# Designing an antibody against ferrous iron transport protein A

The target is ferrous iron transport protein A from Bacillota, a small protein involved in bacterial iron uptake. Its site combines a helix (Arg24, Leu25, Arg26, Leu28, Asp29, Met30), a strand (Tyr57 through Ile61) and loop residues including Ile33, Pro49, Arg55 and Arg62.

Target sequence: MTLNELSPGERGLIIRVGGQGPLRLRLLDMGLISKTAFTMVKRAPLGDPIVLTLRGYTLTIREEDAMQIEVIKQ

Starting antibody Fv: VH: QVQLVQSGAEVKKPGSSVKVSCKASGYTFTDYSINWVRQAPGQGLEWMGRILPSVDFADYNGKFKGRVTITADKSTSTAYMELSSLRSEDTAVYYCARLEPPDLALAYWGQGTLVTVSS VL: DIVMTQTPLSLPVTPGEPASISCRSSKSLLQYDGTNLLYWYLQKPGQSPQLLIYQASNRASGVPDRFSGSGSGTDFTLKISRVEAEDVGVYYCAQNLDSPITFGGGTKVEIK

Numbering is sequential along each chain. Antibody residues are marked VH or VL; unmarked numbered residues belong to the target. Each round alters the template, the best design so far. All structures and outcomes here are computed predictions, and none comes from an experiment.

## The helix and the strand

In round 1, VH serine 33 goes to aspartate, VH proline 102 to tryptophan and VL tyrosine 32 to tryptophan. The serine hydrogen-bonds to Asp29, the proline rests on Tyr57, and the tyrosine meets Pro49, Ile61 and Arg62. What follows?

Predicted affinity falls steeply, and no reliable complex emerges. Repulsion between the new aspartate and Asp29 is plausible, but the changes cannot be separated.

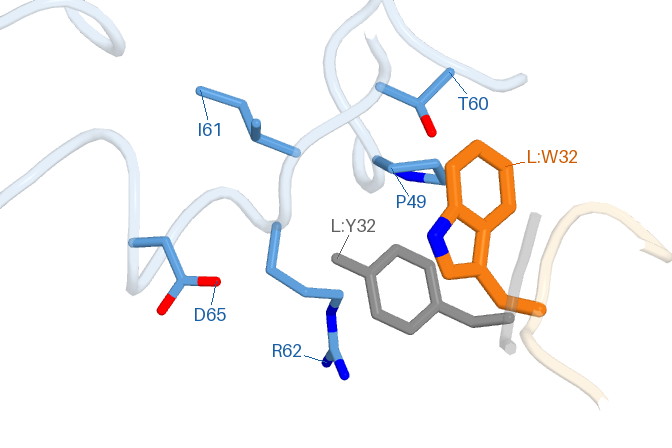
VL tyrosine 32 to tryptophan, overlaid on the template's pose near Pro49 and Arg62, with the old side chain gray, the new one orange and target residues blue. The close-ups each come from a single predicted structure, whose polar contacts are dashed; the text counts only contacts that most of the models share.

Round 2 changes VL aspartate 33, which hydrogen-bonds to Thr60, to tyrosine. How does a ring fare here?

Computed binding goes up, and this becomes the template. VL Tyr33 hydrogen-bonds to Asp48 and lies against Pro49, Thr60 and Arg62. VH Leu104 gains contact with Asp29, while VH Arg50 loses Leu25 and VL Tyr32 loses Pro49. Covering more surface and removing a negative charge near Asp48 may both help.

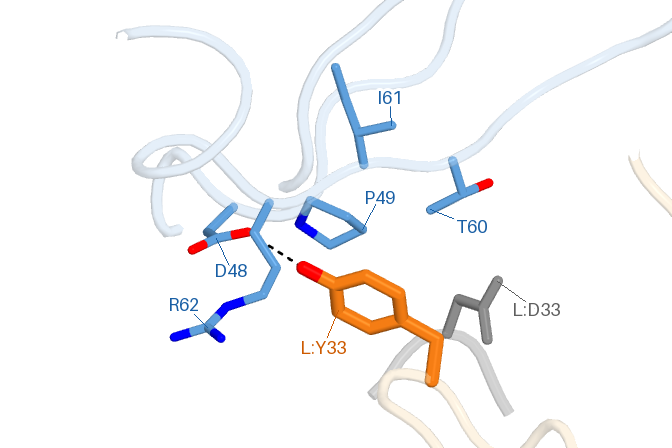
VL aspartate 33 to tyrosine, beside Asp48, Pro49, Thr60 and Arg62.

Round 3 takes that VL tyrosine 33 to tryptophan, along with VH leucine 52 (on Leu28) to isoleucine and VH leucine 99 (on Asp29) to proline. Where does the design rank?

Far lower, with no dependable placement on the target. Proline could distort the third VH binding loop, though either other change might contribute.

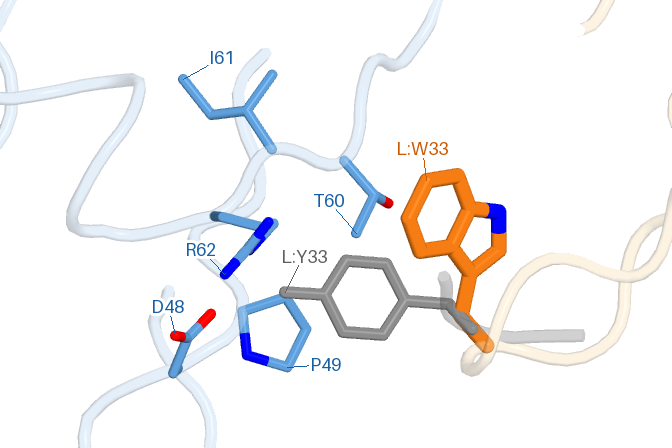
VL tyrosine 33 to tryptophan, overlaid on the template's pose near Asp48 and Pro49.

What happens in round 4, when the only change is VH leucine 52, touching Leu28, to phenylalanine?

Predicted affinity rises, and the change is kept. VH Phe52 spans Leu25, Leu28 and Asp29, although VH Asp31 loses a backbone hydrogen bond with Arg55. The broad ring probably covers the helix's exposed leucines more fully.

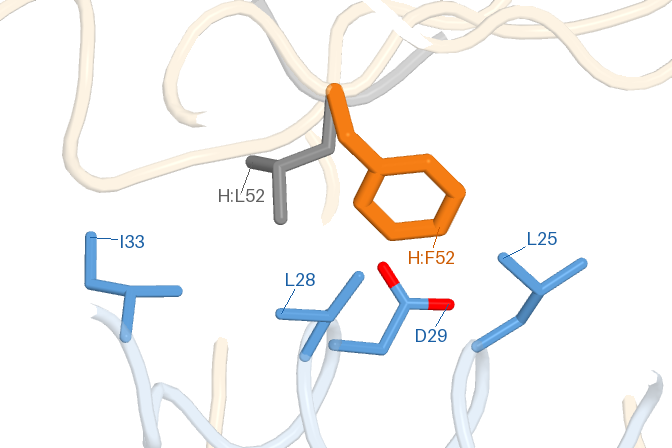
VH leucine 52 to phenylalanine, with Leu25, Leu28 and Asp29.

Round 5 changes VH phenylalanine 57, which leans on Leu25, to isoleucine. Does this ring matter?

The ranking hardly moves, and the template stays. VH Ile57 only grazes Arg24 and Leu25, suggesting that the ring's contact contributes little.

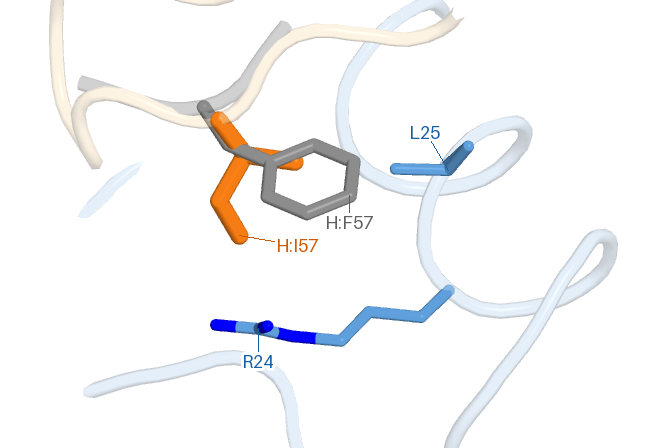
VH phenylalanine 57 to isoleucine, near Arg24 and Leu25.

VL Tyr32 now rests against Arg62 and hydrogen-bonds to it. What does round 6, VL tyrosine 32 to tryptophan, do?

Computed binding stays about level, so the change is set aside. The tryptophan covers Pro49, Ile61 and Arg62, but VL Tyr33 gives up Pro49 and Arg62. The neighboring rings seem to compete for one surface.

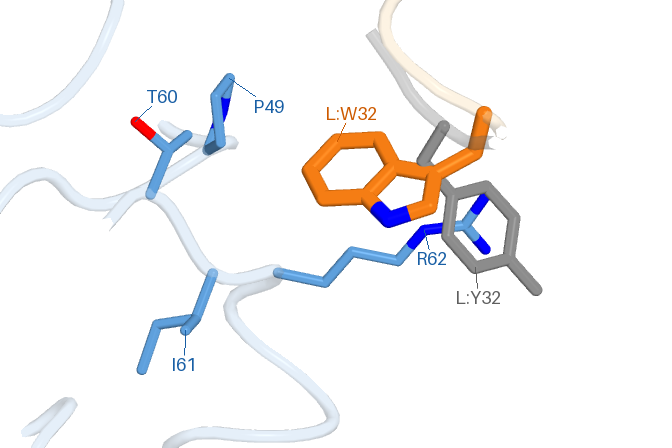
VL tyrosine 32 to tryptophan, with Pro49, Ile61 and Arg62.

Round 7 changes VH serine 33 (bonded to Asp29) to leucine, VH serine 54 (against Ile33) to threonine and VH leucine 104 (against Arg26 and Asp29) to phenylalanine. What does the added bulk do?

Predicted affinity falls sharply, leaving no trustworthy structure of the complex. Crowding around Asp29 and loss of its hydrogen bond are possible causes, neither tested alone here.

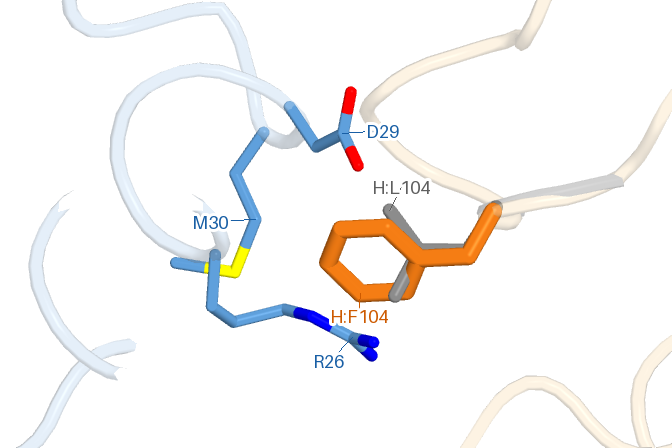
VH leucine 104 to phenylalanine, overlaid on the template's pose near Arg26, Asp29 and Met30.

## The Leu28 edge and the Pro49 patch

VH Val55 just brushes Arg24 and Leu28. How does round 8, VH valine 55 to histidine, compare?

It ranks lower. The histidine reaches Leu28 and Ile33, and VH Leu104 gains Met30, but VH Ser33 loses its hydrogen bond to Asp29. A larger residue at this edge may nudge the helix out of position.

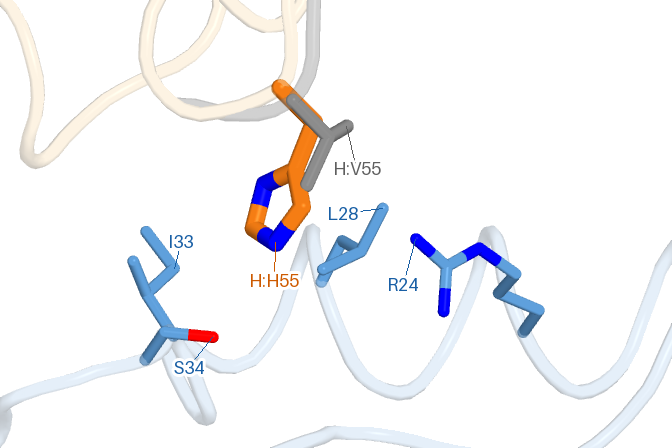
VH valine 55 to histidine, near Arg24, Leu28 and Ile33.

Round 9 changes VL tyrosine 33 to phenylalanine. The tyrosine hydrogen-bonds to Asp48 and touches Pro49 and Arg62. How much is its hydroxyl worth?

Predicted affinity is essentially unchanged, and tyrosine stays. VL Phe33 contacts Pro49, Thr60, Ile61 and Arg62, so ring packing appears sufficient without the hydrogen bond.

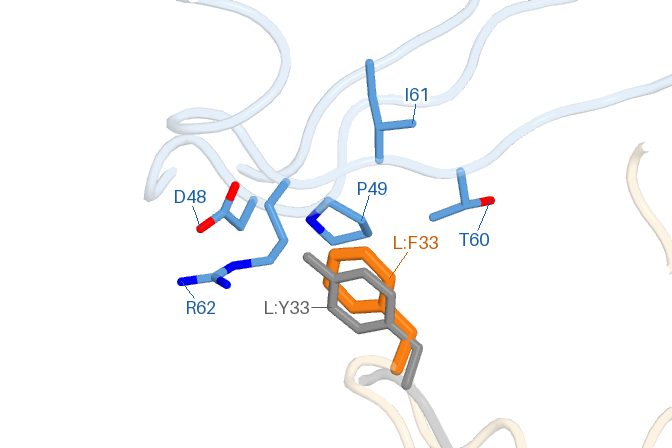
VL tyrosine 33 to phenylalanine, with Asp48, Pro49 and Arg62.

Round 10 changes VH valine 55, at the fringe of Arg24 and Leu28, to leucine. What does a longer hydrocarbon do?

Computed binding goes down. The leucine settles on Leu28 and, as with histidine, VH Leu104 gains Met30 while the bond from VH Ser33 to Asp29 disappears. The repetition suggests that size is the difficulty.

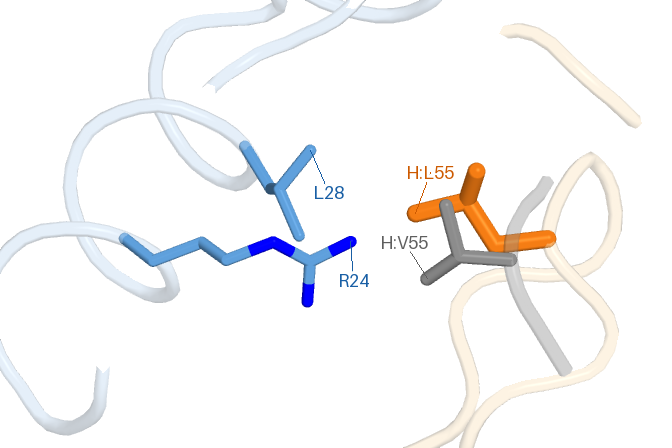
VH valine 55 to leucine, beside Arg24 and Leu28.

What about round 11, VL tyrosine 33 to valine, which replaces the ring touching Asp48, Pro49 and Arg62?

The design ranks lower. Valine scarcely reaches Thr60 and is probably too short to cover this patch.

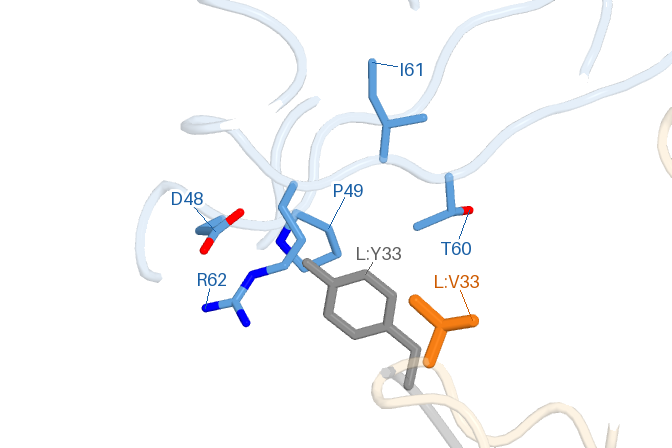
VL tyrosine 33 to valine, with Asp48, Pro49 and Thr60.

Round 12 combines VH phenylalanine 57 (on Leu25) to isoleucine, VL tyrosine 32 (on Arg62) to tryptophan and VL tyrosine 33 (on Asp48, Pro49 and Arg62) back to aspartate. How do they add up?

Predicted affinity rises, and all three enter the template. VL Trp32 covers Pro49, Thr60, Ile61 and Arg62, VL Asp33 makes no lasting contact, and VH Ile57 skims Arg24 and Leu25. Since the first two changes are each neutral alone, removing the neighboring ring may free the tryptophan to fill the patch. The gain, however, belongs to the combination.

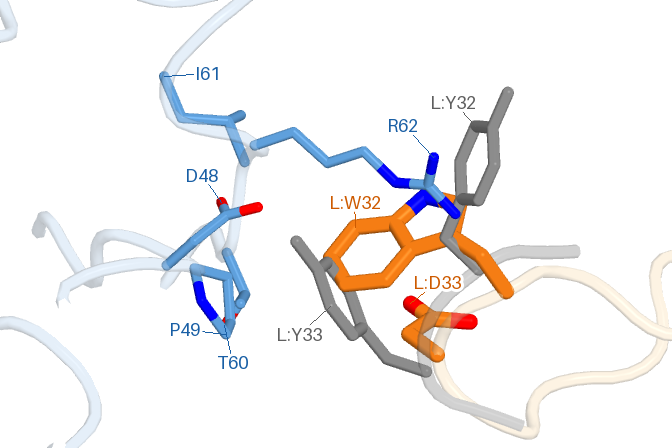
VL tyrosine 32 to tryptophan and VL tyrosine 33 to aspartate, with Pro49, Thr60, Ile61 and Arg62.

## Around Asp29, Arg55 and Tyr57

Round 13 changes VH phenylalanine 52 (on Leu25, Leu28 and Asp29) to tyrosine, VH proline 102 (on Tyr57) to aspartate and VL asparagine 96 (hydrogen-bonded to Arg26) to aspartate. How does a more polar surface fare?

Computed binding goes far down, with no credible binding geometry. Burying new charges may be costly, even beside Arg26, but there are no contacts to identify the cause.

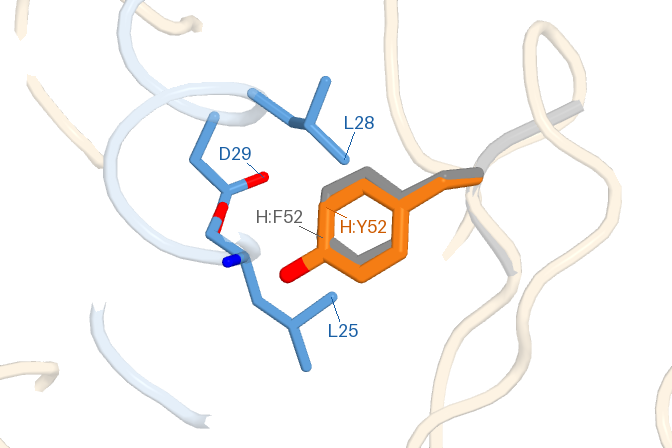
VH phenylalanine 52 to tyrosine, overlaid on the template's pose near Leu25, Leu28 and Asp29.

VH Asp31 now forms a salt bridge with Arg55. What comes of round 14, VH aspartate 31 to histidine?

The design ranks about the same and is not adopted. Histidine hydrogen-bonds to Arg55 and lies against it and Ile33, while VH Leu104 gains Met30. These contacts may offset the lost charge pair.

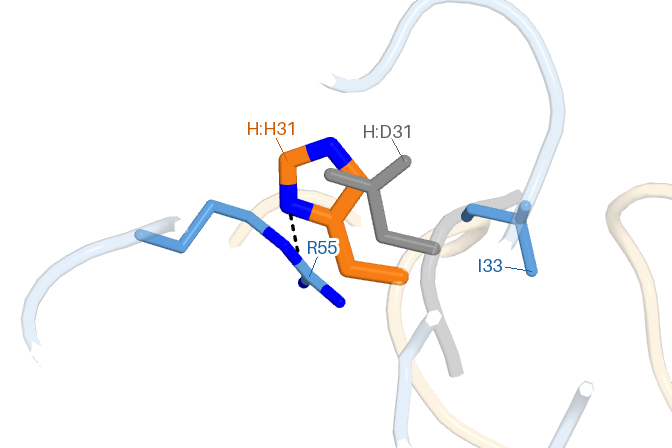
VH aspartate 31 to histidine, with Ile33 and Arg55.

Round 15 changes VH phenylalanine 52 (on the helix) to tyrosine, VH proline 102 (on Tyr57) to arginine and VL leucine 37 (faintly touching Arg26) to glycine. What is the net effect?

Predicted affinity falls. The tyrosine retains the ring contacts and hydrogen-bonds to Asp29 and the Leu25 backbone. The arginine keeps Tyr57 and bonds to the Gly56 backbone, VH Leu104 gains Met30, and the glycine has no stable partner. Yet VH Ser33 loses its bond to Asp29, and VL Asn96 its side-chain bond to Arg26. The new bonds seem not to repay those losses, though no single change can be blamed.

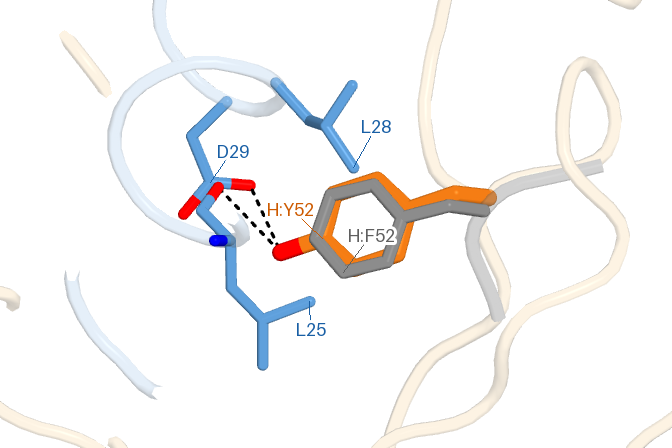
VH phenylalanine 52 to tyrosine, beside Leu25, Leu28 and Asp29.

Round 16 changes only VH serine 33, hydrogen-bonded to Asp29, to isoleucine. How does the interface respond?

Computed binding goes down. Isoleucine presses against Asp29 but cannot hydrogen-bond to its carboxylate, supporting the idea that the serine's hydroxyl matters.

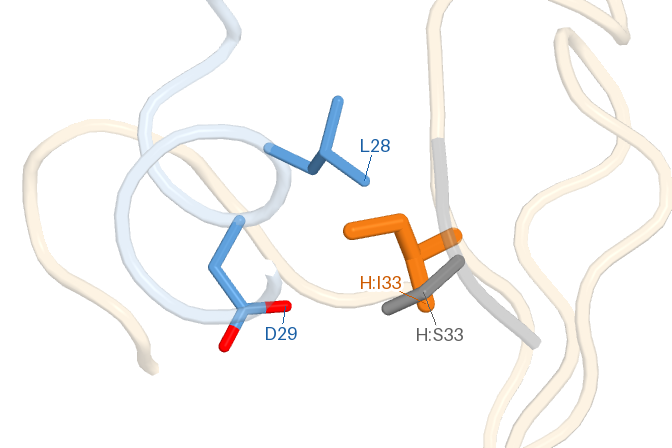
VH serine 33 to isoleucine, with Leu28 and Asp29.

VL Ile101 has no persistent contact with the target. What does round 17, VL isoleucine 101 to leucine, bring?

Predicted affinity holds roughly steady, and the template remains. Leucine also stays clear of the target, which likely explains the result.

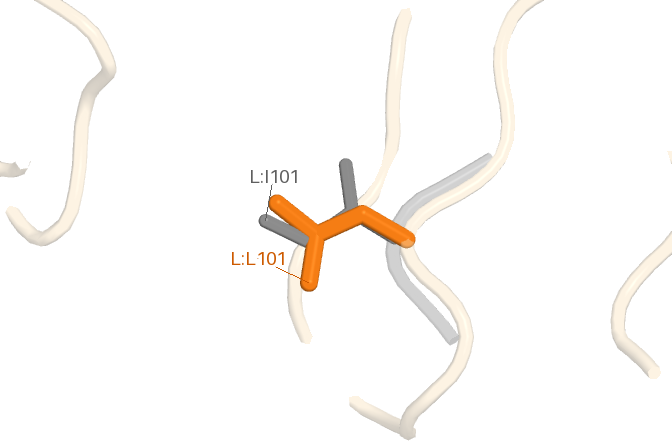
VL isoleucine 101 to leucine, with no target residue near enough to show.

Round 18 changes VH proline 101, nestled against Met30 and Tyr57, to aspartate. Where does this rank?

Far lower, and the complex can no longer be modelled with confidence. This change acts alone, probably by placing a charge against a nonpolar surface, loosening a loop that proline stiffens, or both.

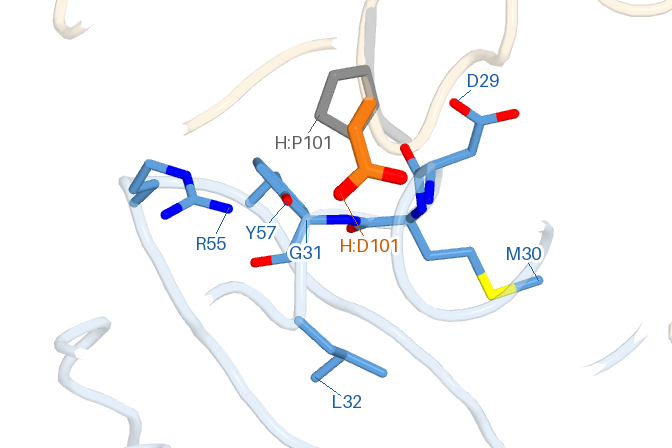
VH proline 101 to aspartate, overlaid on the template's pose near Met30 and Tyr57.

## The whole interface

The best design is the template from round 12, which ranks far higher than the start and has a confidently predicted interface. It carries VH leucine 52 to phenylalanine, VH phenylalanine 57 to isoleucine and VL tyrosine 32 to tryptophan.

Final sequence: VH: QVQLVQSGAEVKKPGSSVKVSCKASGYTFTDYSINWVRQAPGQGLEWMGRIFPSVDIADYNGKFKGRVTITADKSTSTAYMELSSLRSEDTAVYYCARLEPPDLALAYWGQGTLVTVSS VL: DIVMTQTPLSLPVTPGEPASISCRSSKSLLQWDGTNLLYWYLQKPGQSPQLLIYQASNRASGVPDRFSGSGSGTDFTLKISRVEAEDVGVYYCAQNLDSPITFGGGTKVEIK

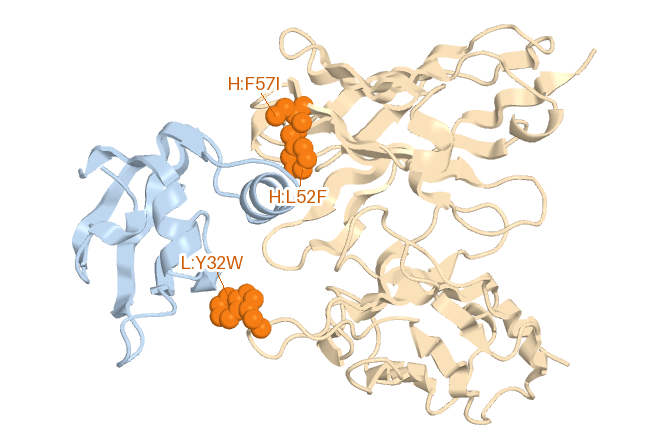
The final complex, with the target pale blue, the antibody pale orange and side chains differing from the start as orange spheres.

On the helix, the predictions favor polar partners for the charges: small VH Ser33 and positive VH Arg50 for Asp29, and VL Asn96 for Arg26, with VH Leu99 and VH Leu104 packed alongside. They favor an aromatic VH Phe52 over Leu25 and Leu28, and compact VH Pro101 against Met30 and Tyr57, with VH Pro102 beside it. The patch around Pro49 and Arg62 appears to need one well-placed ring, supplied in the best design by VL Trp32 next to a small neighbor.

The predictions argue against enlarging VH Val55, replacing VH Ser33 with a bulky hydrophobic residue, or putting aspartate in place of VH Pro101. VH positions 31 and 57 and VL position 101 tolerate the changes tried. Extra contacts are not favored when they cost the hydrogen bond between VH Ser33 and Asp29.